# Shaping a minibinder against YceD

The starting design is a helical minibinder of 68 residues, modelled with its first and third helices against the large ribosomal RNA subunit accumulation protein YceD from Echinimonadaceae.

Target sequence: MSLDPVRSAQKQQSFDGVIPHSALSRLAEMALPEGRVEVTLACDRDEQNLAVLRAQIRTQLQLECQRCNHPFIEDIELDVTFSPVRDDEAAEQLPAGYEPVMLSDADDVNIHQLIEDEVLLAVPFAPMHDEASCEQSSHMSWGEIDEAAEEKPNPFAVLSKLKNSEE

Starting binder: DRYRIYRFFKRLFRKFLKNAKSKKVSEEQMEKIIKAFEEIAKEMKKDDDKDDDDFFIRFFRIIKRLLQ

This is the structural model for those sequences.
């Protein structure tokens, strides 16, 4: 599904759509049998006359809980503002909070691809469902451990220093 | 397509750094993730004909496995 975002923004078009999980091949491992992605796109020009696509994305994914290793359903709700660009320089000049989207040679963007990217990016690195839902797994004395273990040093401060030596 | 994949990996790496600062991620896991990101970035530069979706799927699987 392709969209001309500059033209759609000029016409102030809005789109509501439902994309089945089966249409998004990169979601295959997290797909639900009747899973869907609900999308609202509001195309407009902002106060600086930039073309914008304001996306509201909702779906559910089946993930594996890192704590108990059982499957669970994660709710995903996203609000993303896209803005079409033609080159890297324009992308770097966009306001904060705008996600650049490179236009194709035909001045189109692939909506399914954009939405799939956003959903994939929203998946937590360490998925875990609520502890109450994990009650069938072995129950542990987290409270006692939490108080003893919370004062760990930050091992990642070193990475900030290493990133200053640029190549 | 290359720009889209570049933006996706850049955003994913920023999310990873933010999570690493706020969560208990071992230094060993951190190094494995950085190496995985560098390998994928190298493949993106070398091979214009590769299916871009395969890079996303590989990177996501590597991250998911390393954080378990």
């Amino acid at each position: 599904m392709s969209l001309d975002p500059v033209r759609s923004a000029q016409k102030q078009q809005s789109f509501d759509g439902v994309i089945p999980h089966s249409a998004l091949s990169r979601l295959a491992e997290m797909a639900l049998p009747e899973g869907r992605v609900e999308v609202t796109l509001a195309c407009d020009r902002d106060e600086q006359n930039l073309a914008v696509l304001r996306a509201q994305i909702r779906t559910q994914l089946q993930l594996e809980c890192q704590r108990c290793n059982h499957p669970f359903i994660e709710d995903i709700e996203l609000d993303v503002t896209f803005s079409p660009v033609r080159d890297d320089e324009a992308a770097e000049q966009l306001p904060a909070g705008y996600e650049p989207v490179m236009l194709s040679d035909a001045d189109d963007v692939n909506i399914h691809q954009l939405i799939e990217d956003e959903v994939l990016l929203a998946v937590p690195f360490a998925p875990m469902h609520d502890e109450a839902s994990c009650e069938q797994s072995s129950h542990m004395s987290w409270g006692e451990i939490d108080e003893a273990a919370e004062e760990k040093p930050n091992p990642f401060a070193v990475l900030s220093k290493l990133k200053n030596s640029e190549e | 397509d290359r720009y889209r994949i570049y933006r996706f990996f850049k955003r994913l790496f920023r999310k990873f750094l933010k999570n690493a600062k706020s969560k208990k991620v071992s230094e060993e896991q951190m190094e494995k993730i950085i190496k995985a990101f560098e390998e994928i970035a190298k493949e993106m530069k070398k091979d214009d004909d590769k299916d871009d979706d395969d890079f996303f799927i590989r990177f996501f699987r590597i991250i998911k496995r390393l954080l378990q």

On binder helix 1, Arg4, Arg7 and Arg11 meet an acidic patch formed by target Glu99, Asp117 and Glu118, while Phe8, Leu12 and Phe16 cover a hydrophobic stretch from target Leu120 to Phe125. Helix 3 adds nonpolar packing and pairs Asp53 and Arg61 with target Arg26 and Glu29. Every structure and every effect on binding here is computed rather than measured.

## 1. K46R and I57M

What happens with K46R in helix 2 and I57M in helix 3? The pair is computed to be favorable, and this mutant becomes the current lead. Position 46 has no lasting contact with either side chain, and Met57 lies against target Arg26 as isoleucine did. Flexible methionine may fit the arginine better, but the contacts do not show which swap helps.

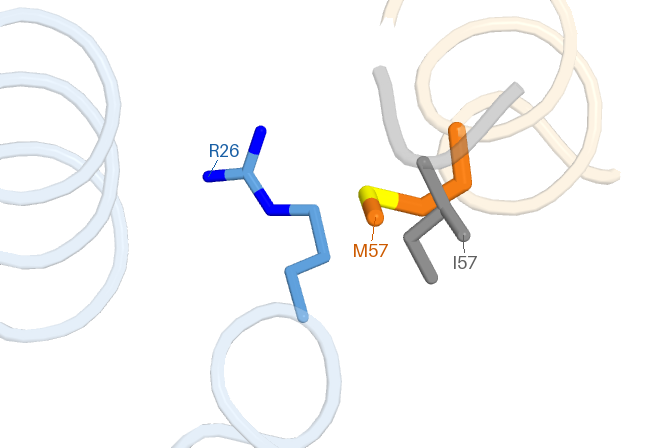
I57M beside target Arg26, with the old side chain in gray, the new one in orange and the target in blue. Dashes in these pictures mark polar contacts in a single prediction; some don't hold up in repeat predictions, and the text doesn't count them.

## 2. R11H and M57D

How does R11H in helix 1 fare alongside M57D? The mutant is computed to be strongly unfavorable, and it cannot be placed reliably on the target. In the lead, Arg11 forms salt bridges with target Glu99 and Glu118 and leans on Leu121. A short, mostly neutral histidine probably cannot do the same, and aspartate may sacrifice methionine's packing against target Arg26.

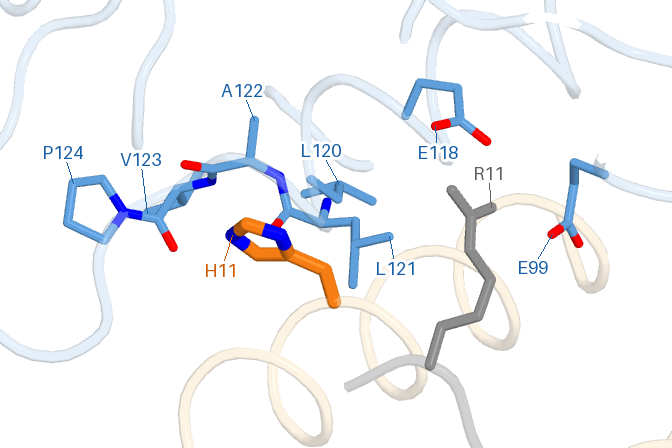
R11H laid onto the earlier design's pose, near target Glu99, Glu118 and Leu121.

## 3. R7H and F56R

What about R7H in helix 1 with F56R in helix 3? Together they are computed to be highly unfavorable, leaving the binding mode uncertain. Arg7 had paired with target Glu99 and rested on Pro100, while Phe56 lay against target Arg26 and Leu120. Losing the salt bridge could hurt, as could putting a positive charge beside Arg26.

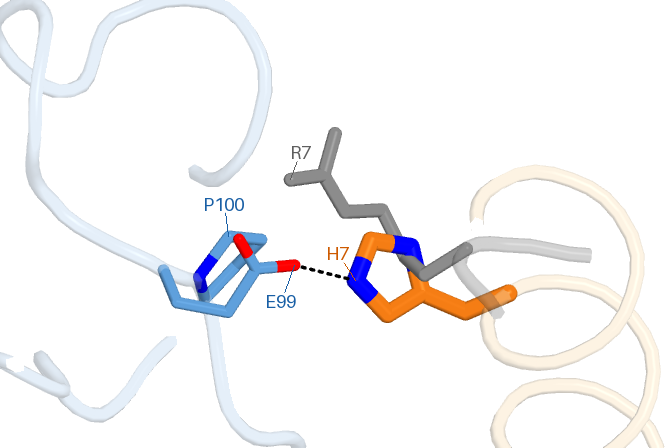
R7H with target Glu99 and Pro100.

## 4. R11Q, F60R and R65P

Where do R11Q, F60R and R65P take the design? The result is computed to be very unfavorable, with no dependable placement. Glutamine lacks the charge Arg11 offered target Glu99 and Glu118, and Arg60 puts a charge where phenylalanine touched target Leu120. Arg65 had no stable contact, but proline may distort helix 3. Any of these could be responsible.

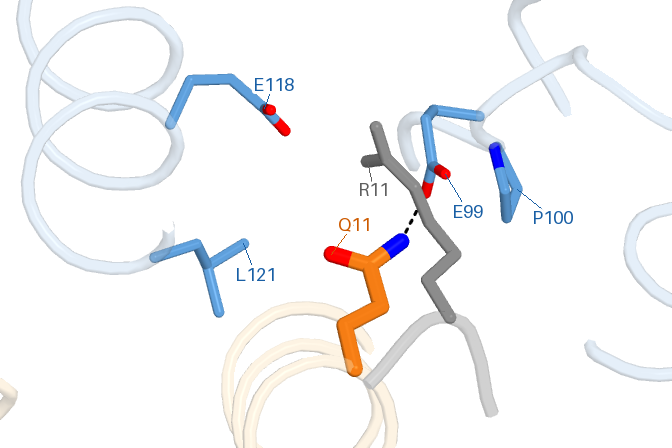
R11Q among target Glu99, Pro100, Glu118 and Leu121.

## 5. R11M and L67T

And if R11M comes with L67T, at the end of helix 3? This is computed to be strongly unfavorable too, and no clear pose emerges. Methionine might keep Arg11's packing against target Leu121, but cannot form its salt bridges. Threonine also offers less nonpolar surface than Leu67 gave target Phe125, so the cause may be shared.

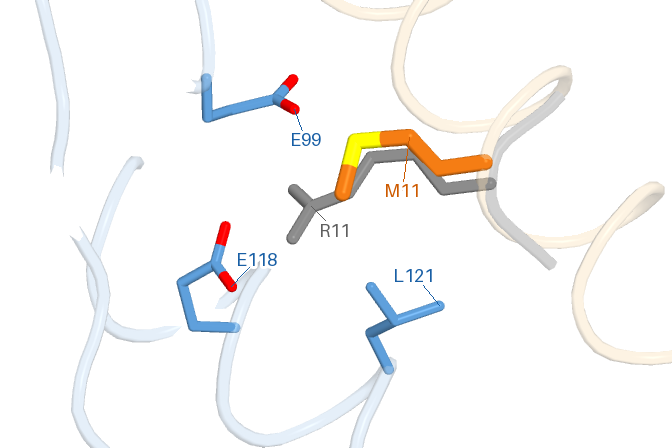
R11M overlaid on the earlier design's pose, with target Glu99, Glu118 and Leu121.

## 6. Y3F, F8L and E38K

What follows from Y3F and F8L in helix 1, plus E38K in helix 2? The combination is computed to be favorable and becomes the current lead. Without its hydroxyl, the ring at position 3 leaves target Asp88, keeps Met102 and picks up Ala91 and Pro100, plausibly better company for phenylalanine. Leu8 retains target Asp117 and Leu121 but gives up Leu120, and position 38 stays off the interface.

The binder also shifts: Met57, Phe60 and Ile63 reach target Leu120, Val123 and Phe125 respectively, while Phe56 leaves target Arg26. No single swap can claim the gain.

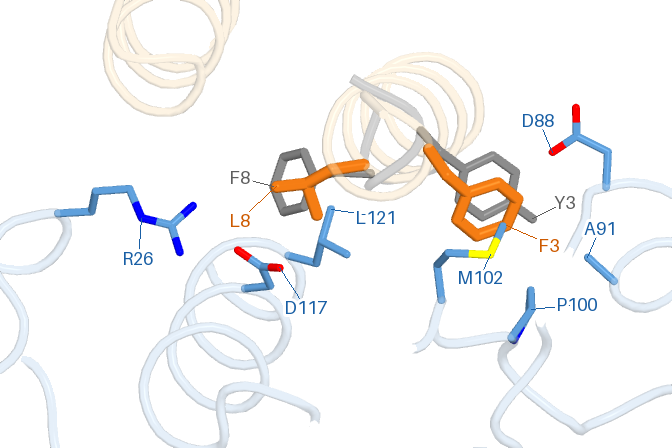
Y3F and F8L with target Asp88, Ala91, Pro100, Met102, Asp117 and Leu121.

## 7. L67I

Does L67I make a difference? It is computed to be neutral, so the lead keeps leucine. Although the pose moves, either residue touches target Phe125 and makes a backbone hydrogen bond to target Gln66, suggesting some freedom in hydrophobic shape here.

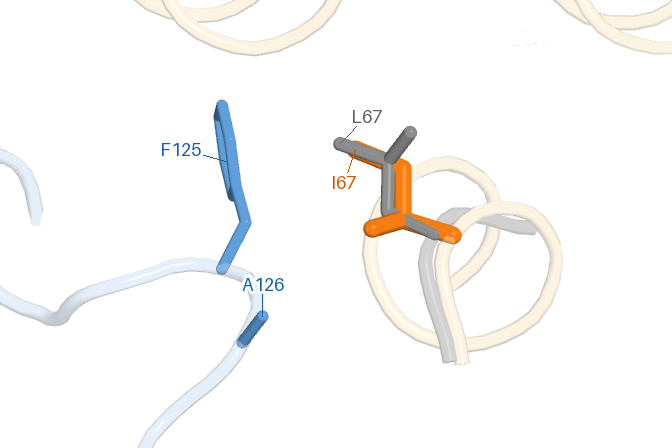
L67I next to target Phe125 and Ala126.

## 8. R4K

What does R4K, one positive residue for another in helix 1, do? The swap is computed to be sharply unfavorable, with no trustworthy pose. Arg4, despite lying near target Arg26, forms a salt bridge with target Asp117 and both touches and hydrogen-bonds to Gln113. Since lysine keeps the charge, arginine's reach and branched hydrogen-bonding group probably matter.

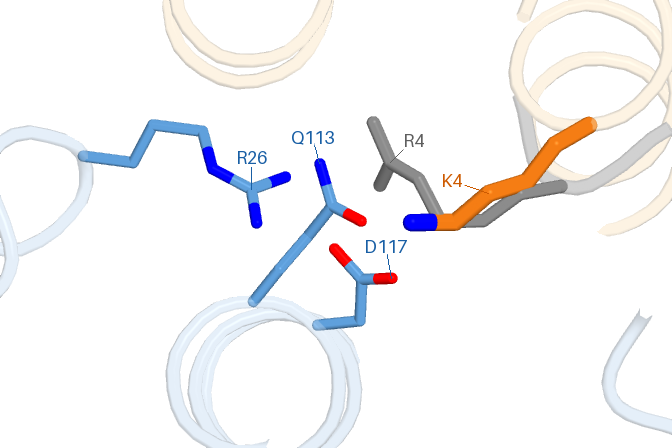
R4K set onto the earlier design's pose, with target Arg26, Gln113 and Asp117.

## 9. M44V, F60L and Q68N

How do M44V, F60L and the C-terminal Q68N work together? They are computed to be unfavorable by a wide margin. Position 60 trades target Leu120 and Val123 for Phe125, and binder Arg61 loses its salt bridge to target Glu29. Asn68 gains a hydrogen bond to target Gln66 and Phe56 reaches target Leu121, apparently without compensating. Position 44, in helix 2, has no regular target partner, though it could affect the fold.

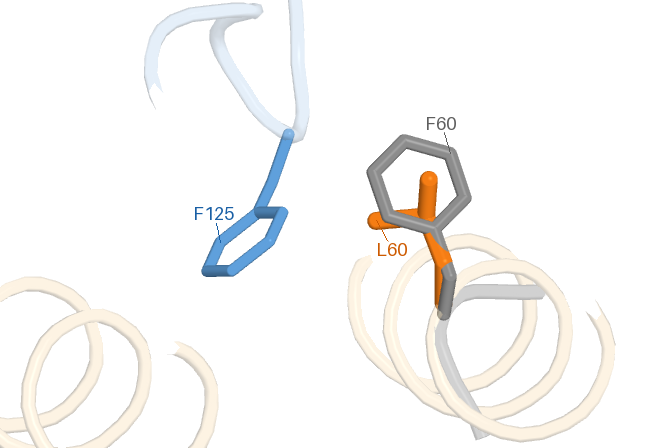
F60L near target Phe125, with the old binder laid onto the new pose.

## 10. K64A

What comes of K64A in helix 3? It is computed to be strongly unfavorable. Lys64 only grazes target Glu29, whereas alanine settles against target Phe125. Binder Arg4, Phe56 and Phe60 gain packing, but Met57 leaves target Arg26 and Phe60 leaves target Leu120. That rearrangement, or weaker attraction to Glu29, may explain why such a light contact matters.

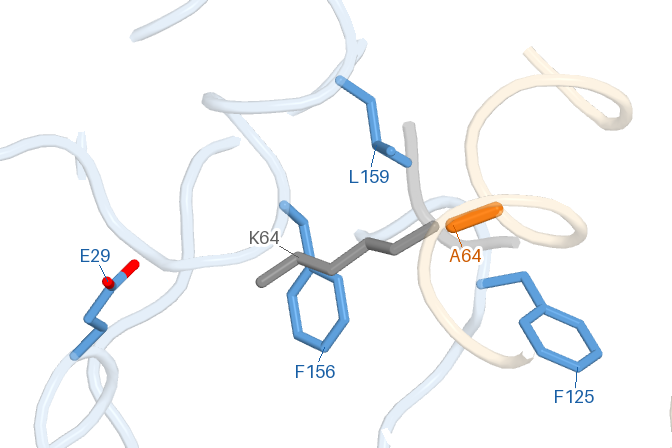
K64A with target Glu29, Phe125, Phe156 and Leu159.

## 11. D53Y and I63F

How does helix 3 respond to the aromatic swaps D53Y and I63F? This mutant is computed to be very unfavorable. Tyr53 still touches target Arg26 but loses aspartate's salt bridge, and Phe63 does not hold isoleucine's contact with target Phe125. In the shifted pose, Met57 and Phe60 both leave target Leu120, suggesting that added bulk unsettles this face.

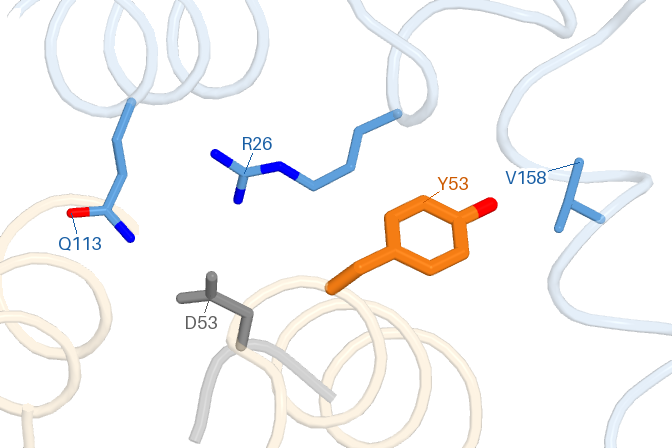
D53Y with target Arg26, Gln113 and Val158.

## 12. R4K and K23S

What if R4K is joined by the loop swap K23S? The pair is computed to be highly unfavorable, and its placement is unresolved. Lys23 had merely brushed target Ala126. Because R4K alone behaves similarly, disturbing the contacts with target Gln113 and Asp117 is the likeliest cause.

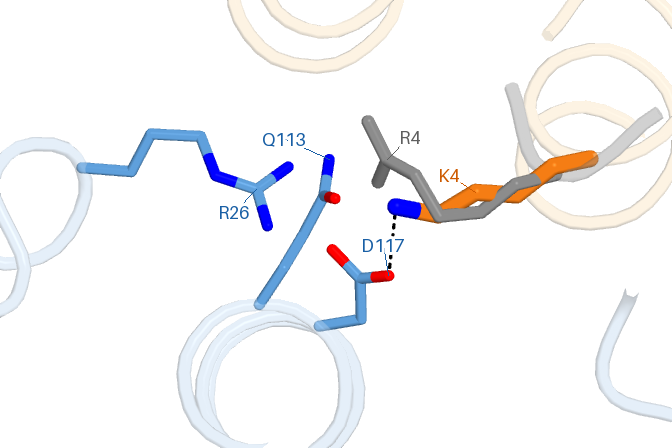
R4K beside target Arg26, Gln113 and Asp117.

## 13. R4H and Q68N

How does R4H do when paired with Q68N? The outcome is computed to be strongly unfavorable. His4 touches target Gln113 and hydrogen-bonds to Asp117, but the salt bridge and the hydrogen bond to Gln113 are gone. Asn68 bonds to target Gln66, while Phe60 leaves target Leu120. This fits a need for Arg4, although Q68N may contribute.

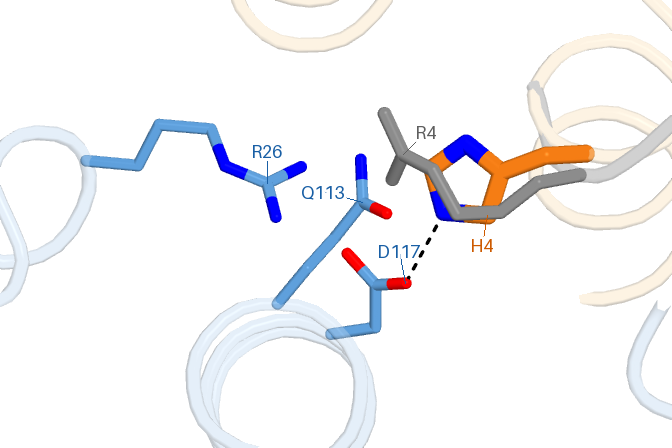
R4H with target Arg26, Gln113 and Asp117.

## 14. F59L

What is the effect of F59L in helix 3? It is computed to be favorable, giving a new current lead. Neither side chain consistently touches the target, but the pose shifts and binder Lys15 gains packing against target Leu121. The benefit is presumably indirect, perhaps arising from how the binder's helices fit together.

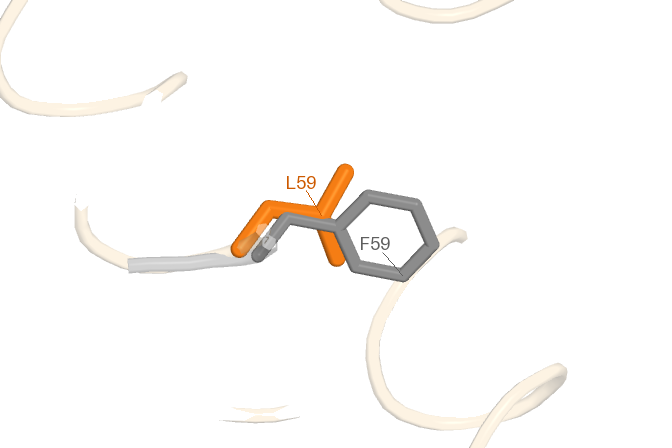
F59L, with the old binder laid onto the new pose and no target residue close enough to draw.

## 15. F3W, K24T and R61I

Where do F3W, K24T and R61I leave things? The trio is computed to be heavily unfavorable. In a shifted pose, Trp3 keeps phenylalanine's partners, adds target Val101 and hydrogen-bonds to target Asp88. However, loop residue 24 lets go of target Lys152, and Ile61 cannot replace the salt bridge to target Glu29. Those losses may dominate, though tryptophan's own effect is unknown.

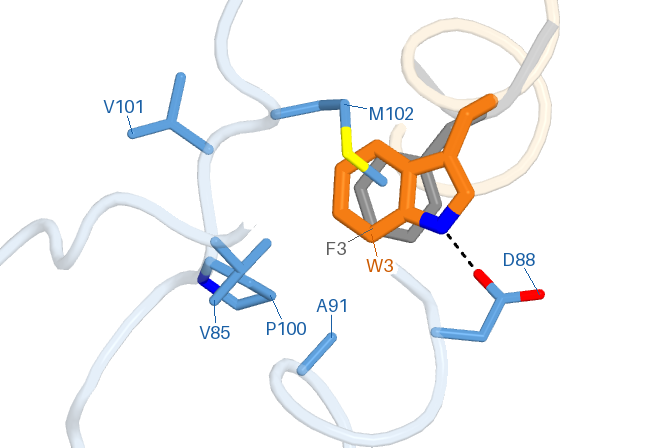
F3W among target Asp88, Ala91, Pro100, Val101 and Met102.

## 16. N19M, I40A and F60L

What about a swap in each helix, N19M, I40A and F60L? The set is computed to be favorable and is carried forward. Met19 keeps asparagine's contact with target Phe125, probably offering the ring a better nonpolar partner, while position 40 remains off the interface. As the pose adjusts, position 60 moves from target Val123 to Leu120, which binder Phe56 vacates. F60L also appeared in unfavorable mutant 9, so its own contribution is unclear.

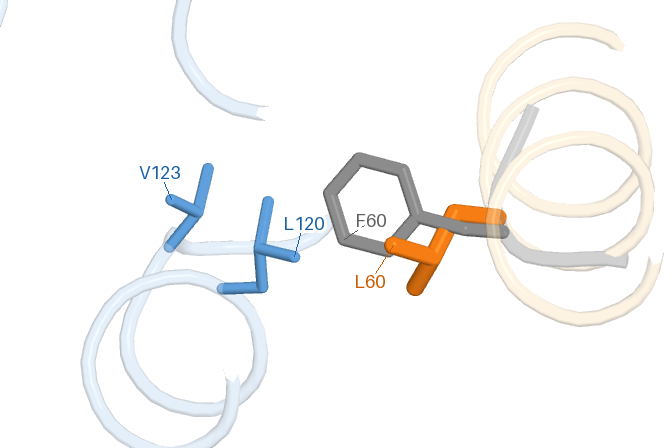
F60L with target Leu120 and Val123.

## 17. D47A

Does the loop swap D47A change anything? It is computed to be neutral, and the current lead stands. Neither aspartate nor alanine engages the target steadily, consistent with this charge mattering little.

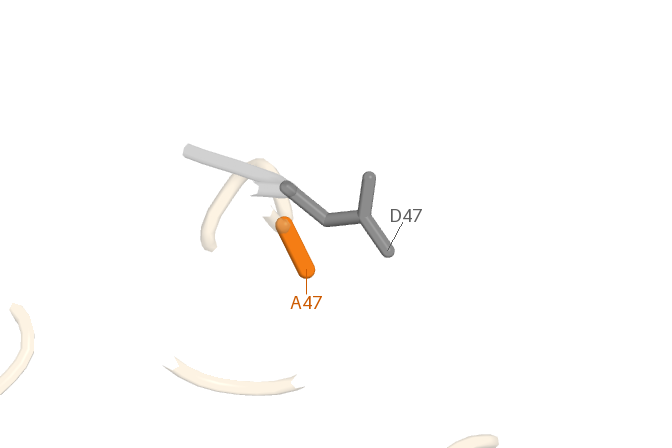
D47A, with no target residue near enough to show.

## What this target wants

The best design overall is mutant 16, carrying Y3F, F8L, N19M, E38K, I40A, K46R, I57M, F59L and F60L. It is computed to be far more favorable than the start, with a confidently predicted interface.

Final binder: DRFRIYRLFKRLFRKFLKMAKSKKVSEEQMEKIIKAFKEAAKEMKRDDDKDDDDFFMRLLRIIKRLLQ

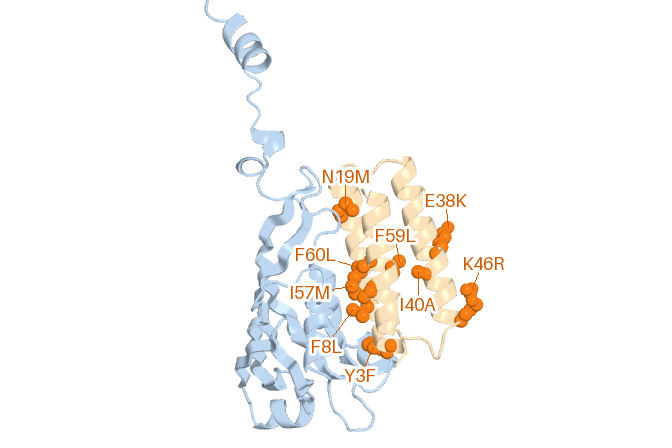
The final complex, with the target pale blue, the binder pale orange and side chains that differ from the start as orange spheres.

The predictions favor arginines at binder positions 4, 7 and 11, facing target Asp117, Glu99 and Glu118. The case is clearest at position 4, where even lysine falls far short; the others were changed only in combination. On helix 3, they favor keeping Asp53 opposite target Arg26, and Arg61 and Lys64 toward target Glu29.

Nonpolar side chains carry most of the remaining modelled interface. Phe3 sits on target Ala91, Pro100 and Met102, while Leu8, Leu12, Phe56, Met57 and Leu60 cover target Leu120 and Leu121. Target Phe125 is surrounded by binder Leu12, Phe16, Met19, Ile63 and leucine or isoleucine at 67, together with Lys15, which also hydrogen-bonds to the target backbone.

The predictions disfavor mutants that give up salt bridges, even when new contacts appear. Charges at hydrophobic positions 56, 57 and 60, and proline in helix 3, also look risky, though each was tried only with other swaps. Finally, residues outside the interface deserve attention: leucine at 59 improves predicted binding with no stable target contact of its own.